User: My minibinder covers a patch of helices, loops and a little strand on a PTS EIIA type-2 domain-containing protein from Holdemania. How does it sit there?

Target: MNEIIKSDYIHLHCSLTTKESLFQAASQWAAEAQIIENAEIFLHGLWDREAEFSTGVGDGIAIPHCRLEAIRRPSVFFAHLEQPICWSPDEQVDLVLVLAVPLSNAENTHIKLLSQLARKLIDETFVGQLRSLDKVSDICTLFNDIQL

Starting binder: RKKRYEITEEEYELVLLYLKINEGLDFEKDKSKNPERTEKMVENLTRILFSRKPNVREKLKEMI

Predicted structure:
């Protein structure tokens, strides 16, 4: 079983309408999944990273993320938004992958997670599946091969 | 005023090589389907990979 992304981390038909509300929701998801004890620390981590420059990657996709000692294990939360939201001045996003990466031990974990997700997101067929599949279990299957 | 990390051609090519060797990316195949999308995504992902990590270049070379 892939512990990095689970059924509870997948949010289809997500009705969140702003980047701010999505970051707040993702922080709660991480706390509920016991990825972090303090949701506020996760929320601050997301905004601190986003303030550097936008995490939008094109094709309506964003990968907000944070690296914190407080994060207990690497994880990915996925949201398919019902309506695209403004991510940056020139970019609207309807697919969001929130990445949580522990800071401790291996810098390689961040690189491995991000690169494996990047490989998938470059694939138009993969992204088409993220937009069209309507069962949480089918979405989970798309990520089963991630190994850190 | 709004500064962002500007990637170099070397960084972009290093990420492409890493993705090819470690993740099986066939860049020309994906690029031929939608060149502008594919190039933009690799650029943005490269920028994200090198953000806040001054040693990422050396780390990626070690992992290839």
């Amino acid at each position: 079983m892939n512990e990095i992304i689970k059924s509870d981390y997948i949010h289809l038909h997500c009705s969140l309408t702003t980047k701010e509300s999505l970051f707040q929701a993702a922080s709660q998801w991480a706390a509920e999944a016991q990825i972090i004890e303090n949701a506020e620390i996760f929320l601050h981590g997301l905004w601190d990273r986003e303030a550097e420059f936008s995490t939008g990657v094109g094709d309506g996709i964003a990968i907000p993320h944070c690296r914190l000692e407080a994060i207990r294990r690497p994880s990915v939360f996925f949201a398919h938004l019902e309506q695209p939201i403004c991510w940056s001045p020139d970019e609207q996003v309807d697919l969001v992958l929130v990445l949580a990466v522990p800071l401790s031990n291996a810098e390689n974990t961040h690189i491995k997670l991000l690169s494996q997700l990047a490989r998938k997101l470059i694939d138009e067929t993969f992204v088409g599946q993220l937009r069209s599949l309507d069962k949480v279990s089918d979405i989970c299957t798309l990520f089963n091969d991630i190994q850190l | 005023r709004k500064k962002r990390y500007e990637i170099t051609e070397e960084e972009y090519e290093l990420v492409l090589l890493y993705l090819k060797i470690n993740e099986g990316l066939d860049f020309e195949k994906d690029k031929s389907k939608n060149p502008e999308r594919t190039e933009k995504m690799v650029e943005n992902l490269t920028r994200i990979l090198f953000s806040r990590k001054p040693n990422v270049r050396e780390k990626l070379k070690e992992m290839i």

Expert: The binder's third helix lies across nonpolar target residues, including Phe53, Val57, Leu114 and Ile122, with charged residues at either end. Its first helix meets target Ser115, and its fourth meets Ile111. All structures and binding outcomes here are computed, and none has been measured. Each trial alters the template, meaning the best binder so far.

User: Met63Thr: good idea or bad idea for binding?

Expert: Neither, really. Predicted binding holds steady, and the template stays. In helix 4, methionine touches target Asn108, Ile111 and Lys112, while threonine makes no lasting contact, so that packing seems dispensable.

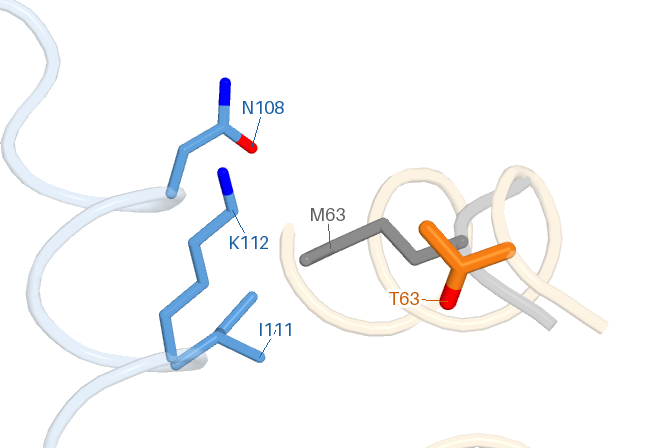
Met63Thr, with the old side chain gray, the new one orange, and target Asn108, Ile111 and Lys112 blue. Each close-up shows one of several predicted models, with close polar atoms joined by dashes; only those that persist from model to model count as bonds in the text.

User: Does Glu23Trp + Lys40Trp + Lys59Gly make the binder stick better?

Expert: No, predicted binding is much worse. In helix 1, position 23 trades target Ser115, Gln116 and Arg119 for Asn108, Ile111 and Lys112. Binder Trp40 settles against the target's Val57 loop, and Gly59 loses a faint contact. The binder shifts, perhaps to accommodate the bulky rings.

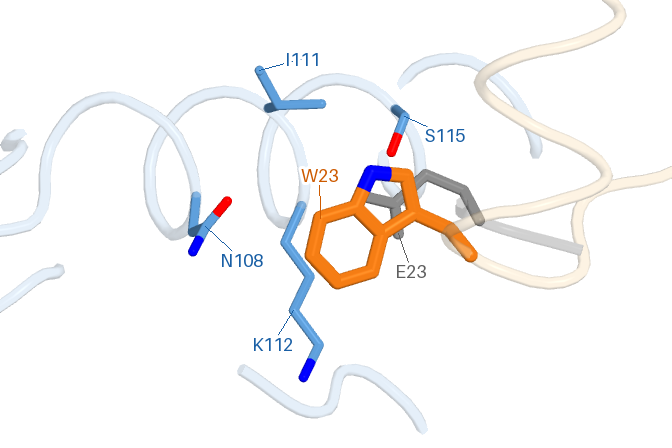
Glu23Trp near target Asn108, Ile111, Lys112 and Ser115, with the old binder overlaid on the new pose.

User: Is binding preserved, improved or reduced following Asn34His + Arg47Pro + Arg52Lys?

Expert: Sharply reduced, in the prediction. Binder His34 replaces a hydrogen bond to target Glu124 with packing, and Lys52 loses the salt bridge to target Glu52. Pro47 still touches target Phe53, but proline may distort helix 3, which could explain why the binder moves.

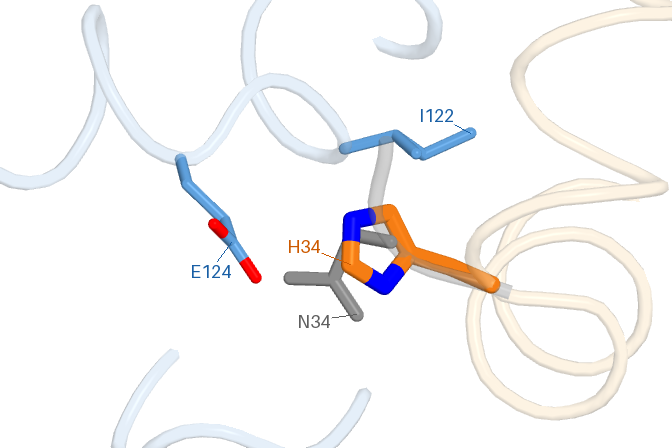
Asn34His beside target Ile122 and Glu124, with the old binder overlaid on the new pose.

User: Is binding preserved in the Leu19His + Leu49Val + Arg52Tyr variant?

Expert: No, it is predicted to fall steeply. Binder His19 lets go of target Ser115, Val49 exchanges target Ile111 for Ser115, and Tyr52 gives up the salt bridge to lie against target His65 and His110. The binder shifts again, and the three effects cannot be separated.

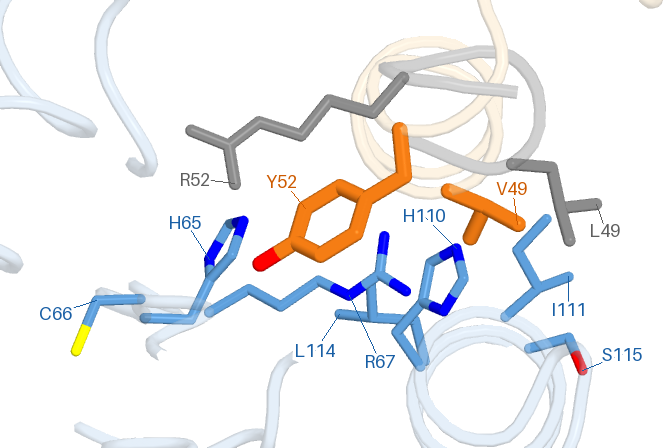
Arg52Tyr and Leu49Val near target His65, His110, Leu114 and Ser115, with the old binder overlaid on the new pose.

User: Should Leu45Ser be avoided?

Expert: Yes, predicted binding drops greatly. From the middle of helix 3, leucine reaches target Val57, Ala118 and Ile122. With serine, the binder cannot be placed reliably. A small polar side chain probably leaves this hydrophobic surface unfilled.

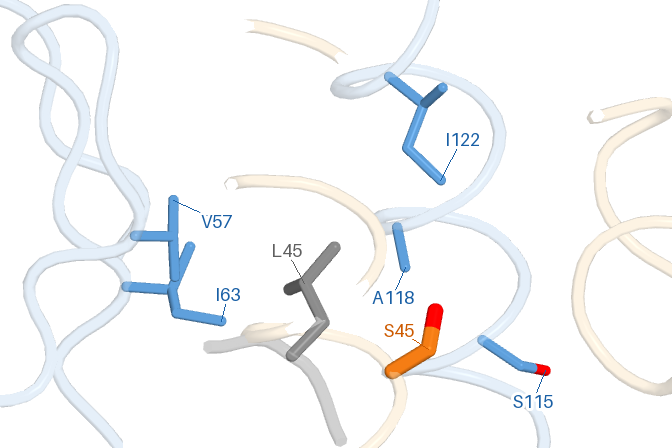
Leu45Ser superimposed on the template's pose, near target Val57, Ala118 and Ile122.

User: Is Leu25Arg a good idea or a bad one?

Expert: A bad one; computed binding falls a long way. This loop leucine rests on target Arg119 and Ile122, whereas arginine holds neither. Lost nonpolar packing and a positive charge near Arg119 are both plausible causes.

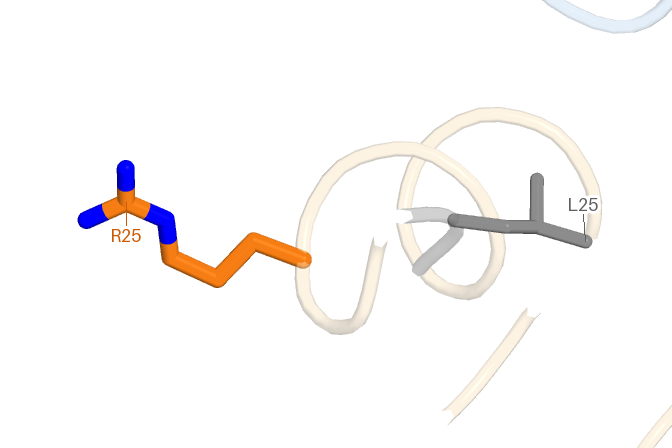
Leu25Arg, with the old binder overlaid on the new pose and no target residue close enough to draw.

User: Does Leu45Phe + Arg52Asp make the binder hold on better?

Expert: Yes, it improves predicted binding and becomes the template. Binder Phe45 keeps target Ala118 and meets Leu114 and Ser115 instead of Val57 and Ile122. Binder Asp52 replaces the salt bridge to target Glu52 with one to Arg49, and hydrogen bonds to His65 and His110. The ring may fill the nonpolar surface better, and the carboxylate seems suited to those partners, but neither is tested alone.

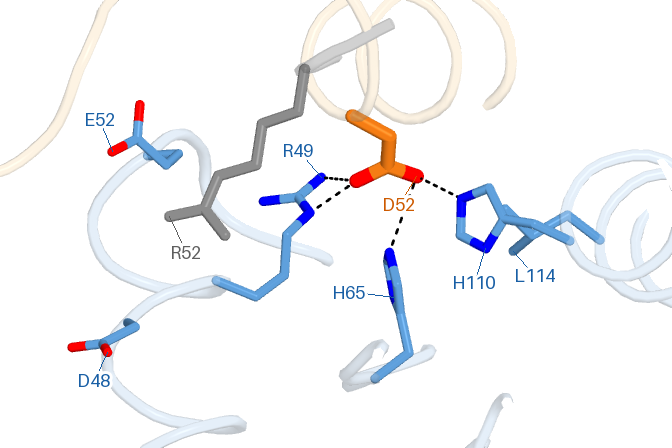
Arg52Asp among target Arg49, Glu52, His65 and His110.

User: Does Tyr18Glu + Phe45Gln + Lys59His leave binding preserved, improved or reduced?

Expert: Greatly reduced, by prediction, with no dependable placement of the binder. In the template, Tyr18 touches target Ile111 and Ser115, Phe45 covers target Leu114 and Ala118, and Lys59 meets target Glu107. Polar glutamine at 45 is a likely culprit, given the serine result.

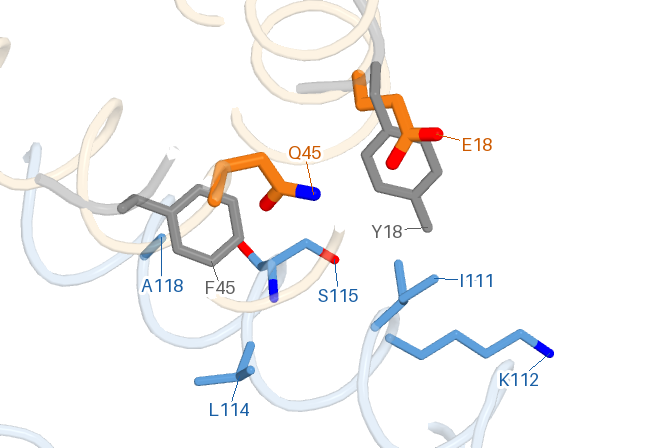
Tyr18Glu and Phe45Gln superimposed on the template's pose, near target Ile111, Leu114, Ser115 and Ala118.

User: Is binding preserved with Lys53Tyr?

Expert: Yes, essentially preserved in the model, so the template stands. The loop lysine sits near target Arg67, a like charge. Tyrosine removes that pairing and leans on target Arg67 and Glu107. Losses elsewhere, including binder Ser51's hydrogen bond to target Arg49, may offset any benefit.

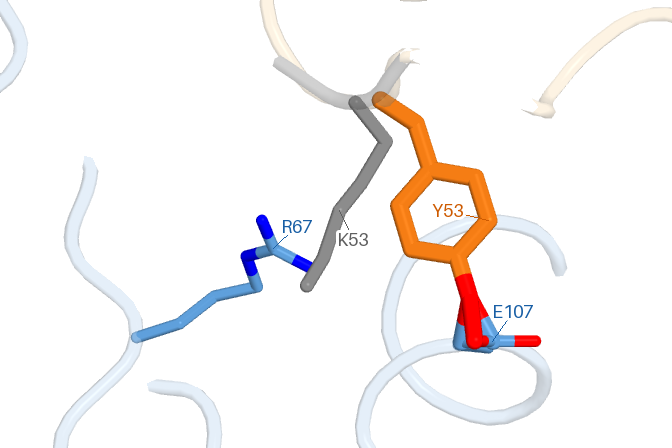
Lys53Tyr beside target Arg67 and Glu107.

User: Should Lys53Asp be avoided?

Expert: No, it boosts predicted binding and joins the template. Aspartate removes the positive charge near target Arg67 and hydrogen bonds to His110. Binder Ile48 also regains target Leu114, although binder Asp52 now lies near the like-charged target Glu52. Since tyrosine also removes lysine's charge, the gain probably owes something to aspartate's own charge or hydrogen bonding.

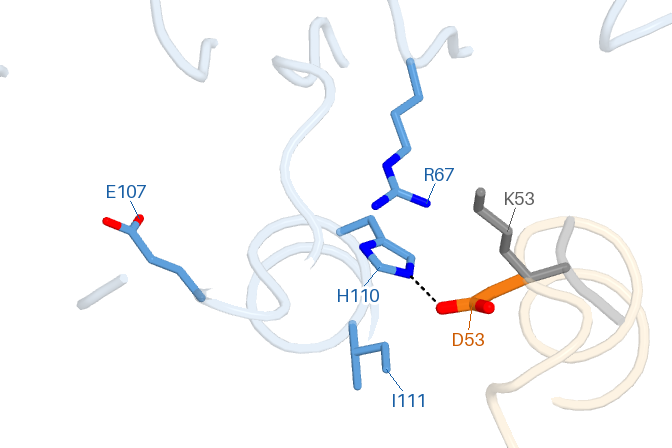
Lys53Asp near target Arg67, Glu107, His110 and Ile111.

User: Leu19Gly + Leu25Phe: good or bad for binding?

Expert: Bad; predicted binding drops. Binder Phe25 keeps leucine's contacts with target Arg119 and Ile122, while Gly19 loses target Ser115. Glycine is the likelier cause, since it removes packing and may loosen helix 1.

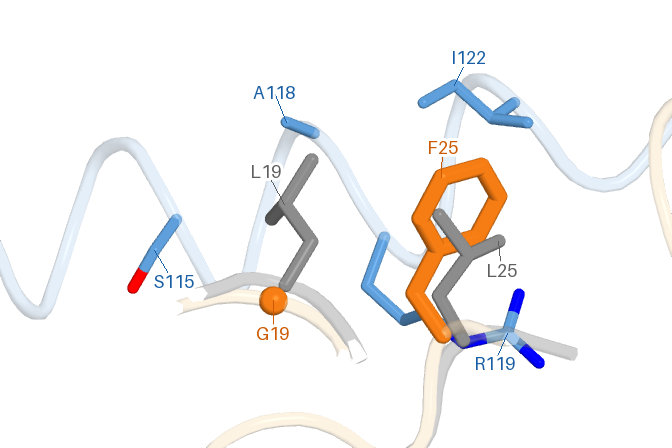
Leu25Phe and Leu19Gly near target Ser115, Ala118, Arg119 and Ile122.

User: Does the binder stick better with Glu23Gln + Asp30Tyr + Lys59Ile?

Expert: No, predicted binding stays roughly level, and the template is unchanged. Binder Gln23 keeps glutamate's packing partners. In helix 2, Tyr30 gives up a salt bridge to target Arg119 but touches Ile122 and Asp123. Binder Ile59 meets target Asn108 and Ile111 as binder Met63 leaves them, so these exchanges may cancel.

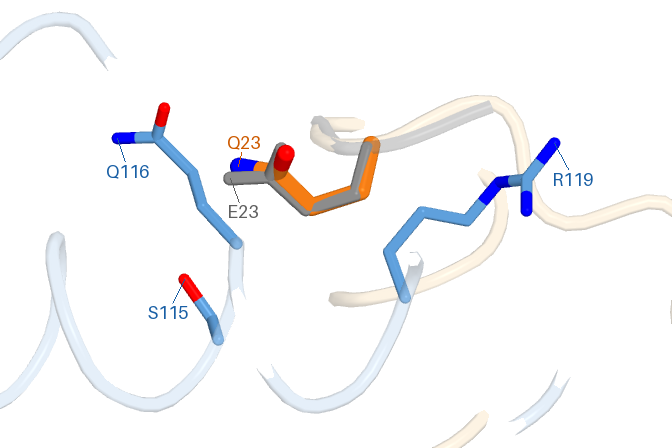
Glu23Gln beside target Ser115, Gln116 and Arg119.

User: Is binding preserved, improved or reduced after Lys3Asn + Leu25Phe + Phe27Ile?

Expert: Preserved, as modelled, and nothing is carried forward. Binder Asn3 only grazes target Phe53, and position 27 has no stable contact before or after. Phe25 again covers target Arg119 and Ile122, which supports blaming glycine for the loss with Leu19Gly + Leu25Phe.

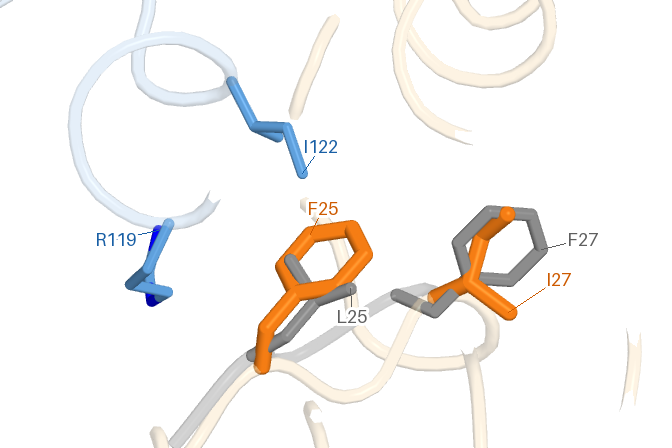
Leu25Phe and Phe27Ile with target Arg119 and Ile122.

User: Does the Leu19Phe + Arg47Asn + Lys59Ala variant preserve binding?

Expert: No, predicted binding is much reduced. Binder Phe19 extends from target Ser115 to Ala118 and Arg119, Asn47 retains target Phe53, and Ala59 only brushes target Asn108 and Ile111. Binder Ser51 loses a hydrogen bond to target Glu52, but others form. The contacts do not explain so large a drop.

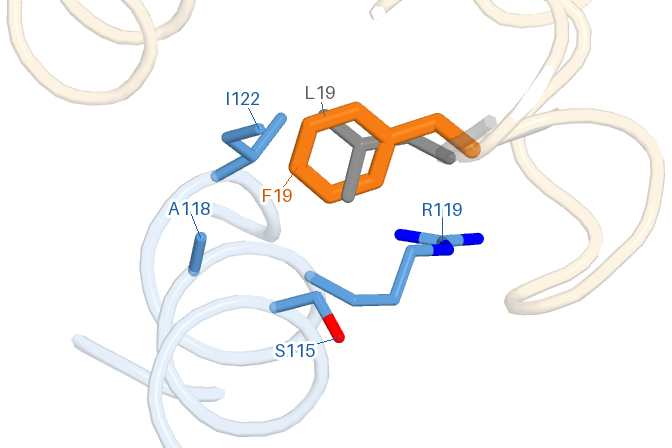
Leu19Phe near target Ser115, Ala118, Arg119 and Ile122.

User: Should I avoid Arg37Glu + Lys59Ser?

Expert: Yes, binding is expected to drop. Early in helix 3, Arg37 forms salt bridges with target Asp59 and Glu124 and hydrogen bonds to the backbone of Leu121 and Ile122. Glutamate loses all of these and puts a negative charge near Asp59. That probably outweighs binder Ser59's new hydrogen bond to target Asn108.

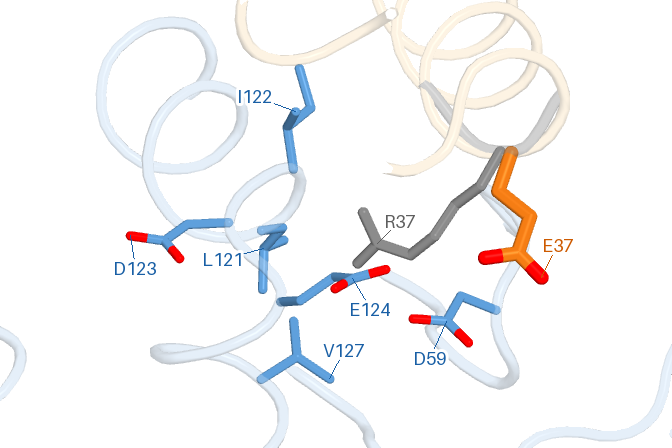
Arg37Glu near target Asp59, Leu121, Ile122 and Glu124.

User: Met41Arg + Ile48Glu: good idea or bad idea?

Expert: Bad idea; predicted binding plunges, and no convincing bound arrangement emerges. In helix 3, Met41 covers target Leu121 and Ile122, and Ile48 covers target Ile63 and Leu114. Burying charges against these nonpolar residues is probably costly, though either substitution could dominate.

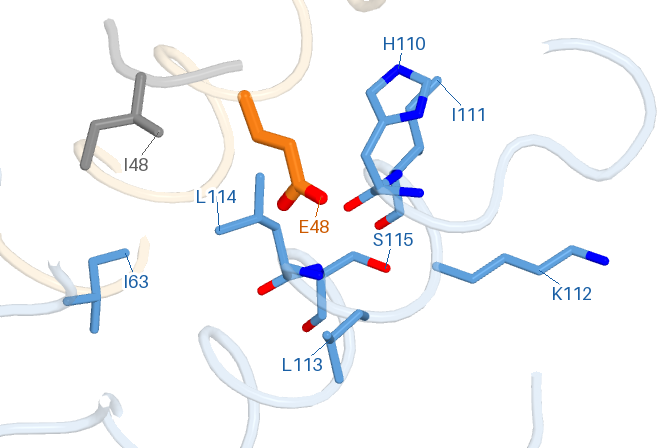
Ile48Glu superimposed on the template's pose, near target Ile63, Ile111 and Leu114.

User: Does Tyr18His + Phe45His tighten binding?

Expert: No, predicted binding is far weaker, and the binder's position becomes uncertain. In this template, Tyr18 touches target Ser115, and Phe45 nestles among target Val57, Ile63, Ala118 and Leu121. Histidine keeps a ring but is more polar, again suggesting that position 45 needs hydrophobicity, although His18 may contribute.

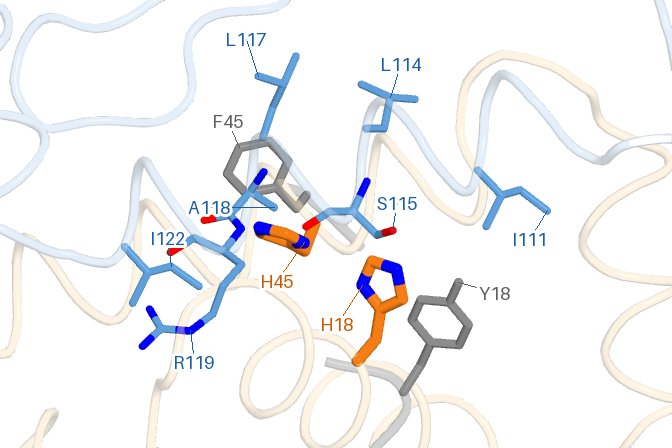
Phe45His and Tyr18His superimposed on the template's pose, near target Leu114, Ser115 and Ala118.

User: Is binding preserved, improved or reduced following Tyr5Gln + Val15Tyr + Asp30Thr?

Expert: Improved, in the prediction, making this the template. In helix 1, Val15 has no lasting target contact, whereas tyrosine reaches target Ser115 and hydrogen bonds to it, as binder Glu23 stops doing so. Binder Gln5 loses target Phe53, Thr30 loses the salt bridge to target Arg119, and Asp53 leaves target His110. Tyr15 is a plausible source of the gain, but no variant isolates it.

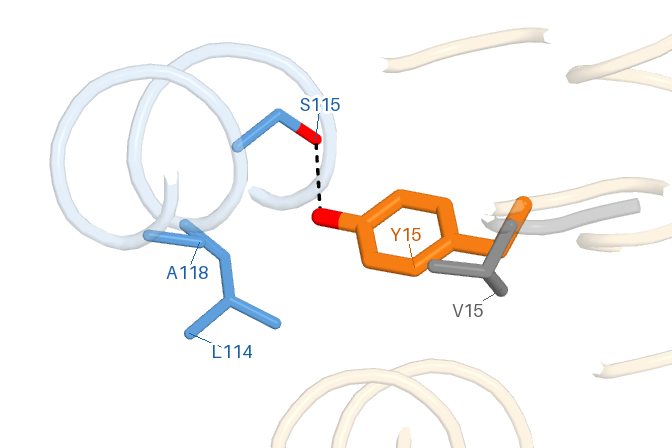
Val15Tyr beside target Leu114, Ser115 and Ala118.

User: Which design ranks best overall?

Expert: This latest template, with Tyr5Gln + Val15Tyr + Asp30Thr + Leu45Phe + Arg52Asp + Lys53Asp, is predicted to bind far better than the start, with a confidently modelled interface.

Final binder: RKKRQEITEEEYELYLLYLKINEGLDFEKTKSKNPERTEKMVENFTRILFSDDPNVREKLKEMI

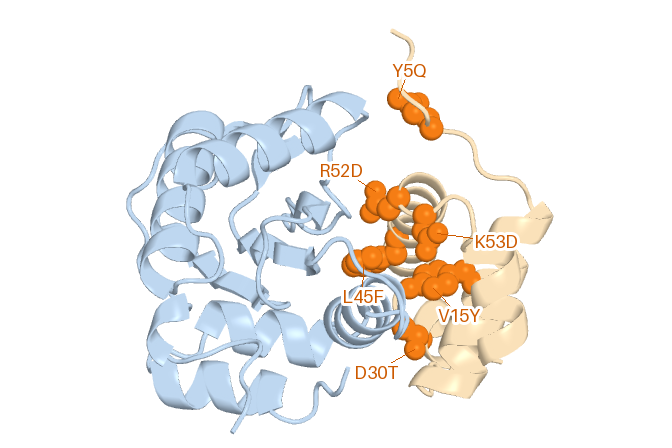
The final complex, with the target pale blue, the binder pale orange and side chains that differ from the start as orange spheres.

User: What does this target want from a binder?

Expert: The predictions favor a hydrophobic face on helix 3, where Met41, Phe45, Ile48 and Leu49 cover the target around Val57, Ile63, Leu114 and Leu121. Beside it, leucine or phenylalanine at binder position 25 suits target Arg119 and Ile122.

At the ends of that face, they favor complementary charges: binder Arg37 toward target Asp59, binder Asp52 toward target Arg49, His65 and His110, and aspartate over lysine at 53. Of the retained substitutions, only Lys53Asp is tested alone. On helix 1, the favored design gathers Tyr15, Tyr18, Leu19 and Glu23 around target Ser115, while binder positions 30 and 63 appear more forgiving.

The predictions argue most directly against serine at 45 and arginine at 25. Combined substitutions also caution against other polar residues at 45, charges at 41 and 48, charge reversal at 37, proline within helix 3, and replacing Leu19.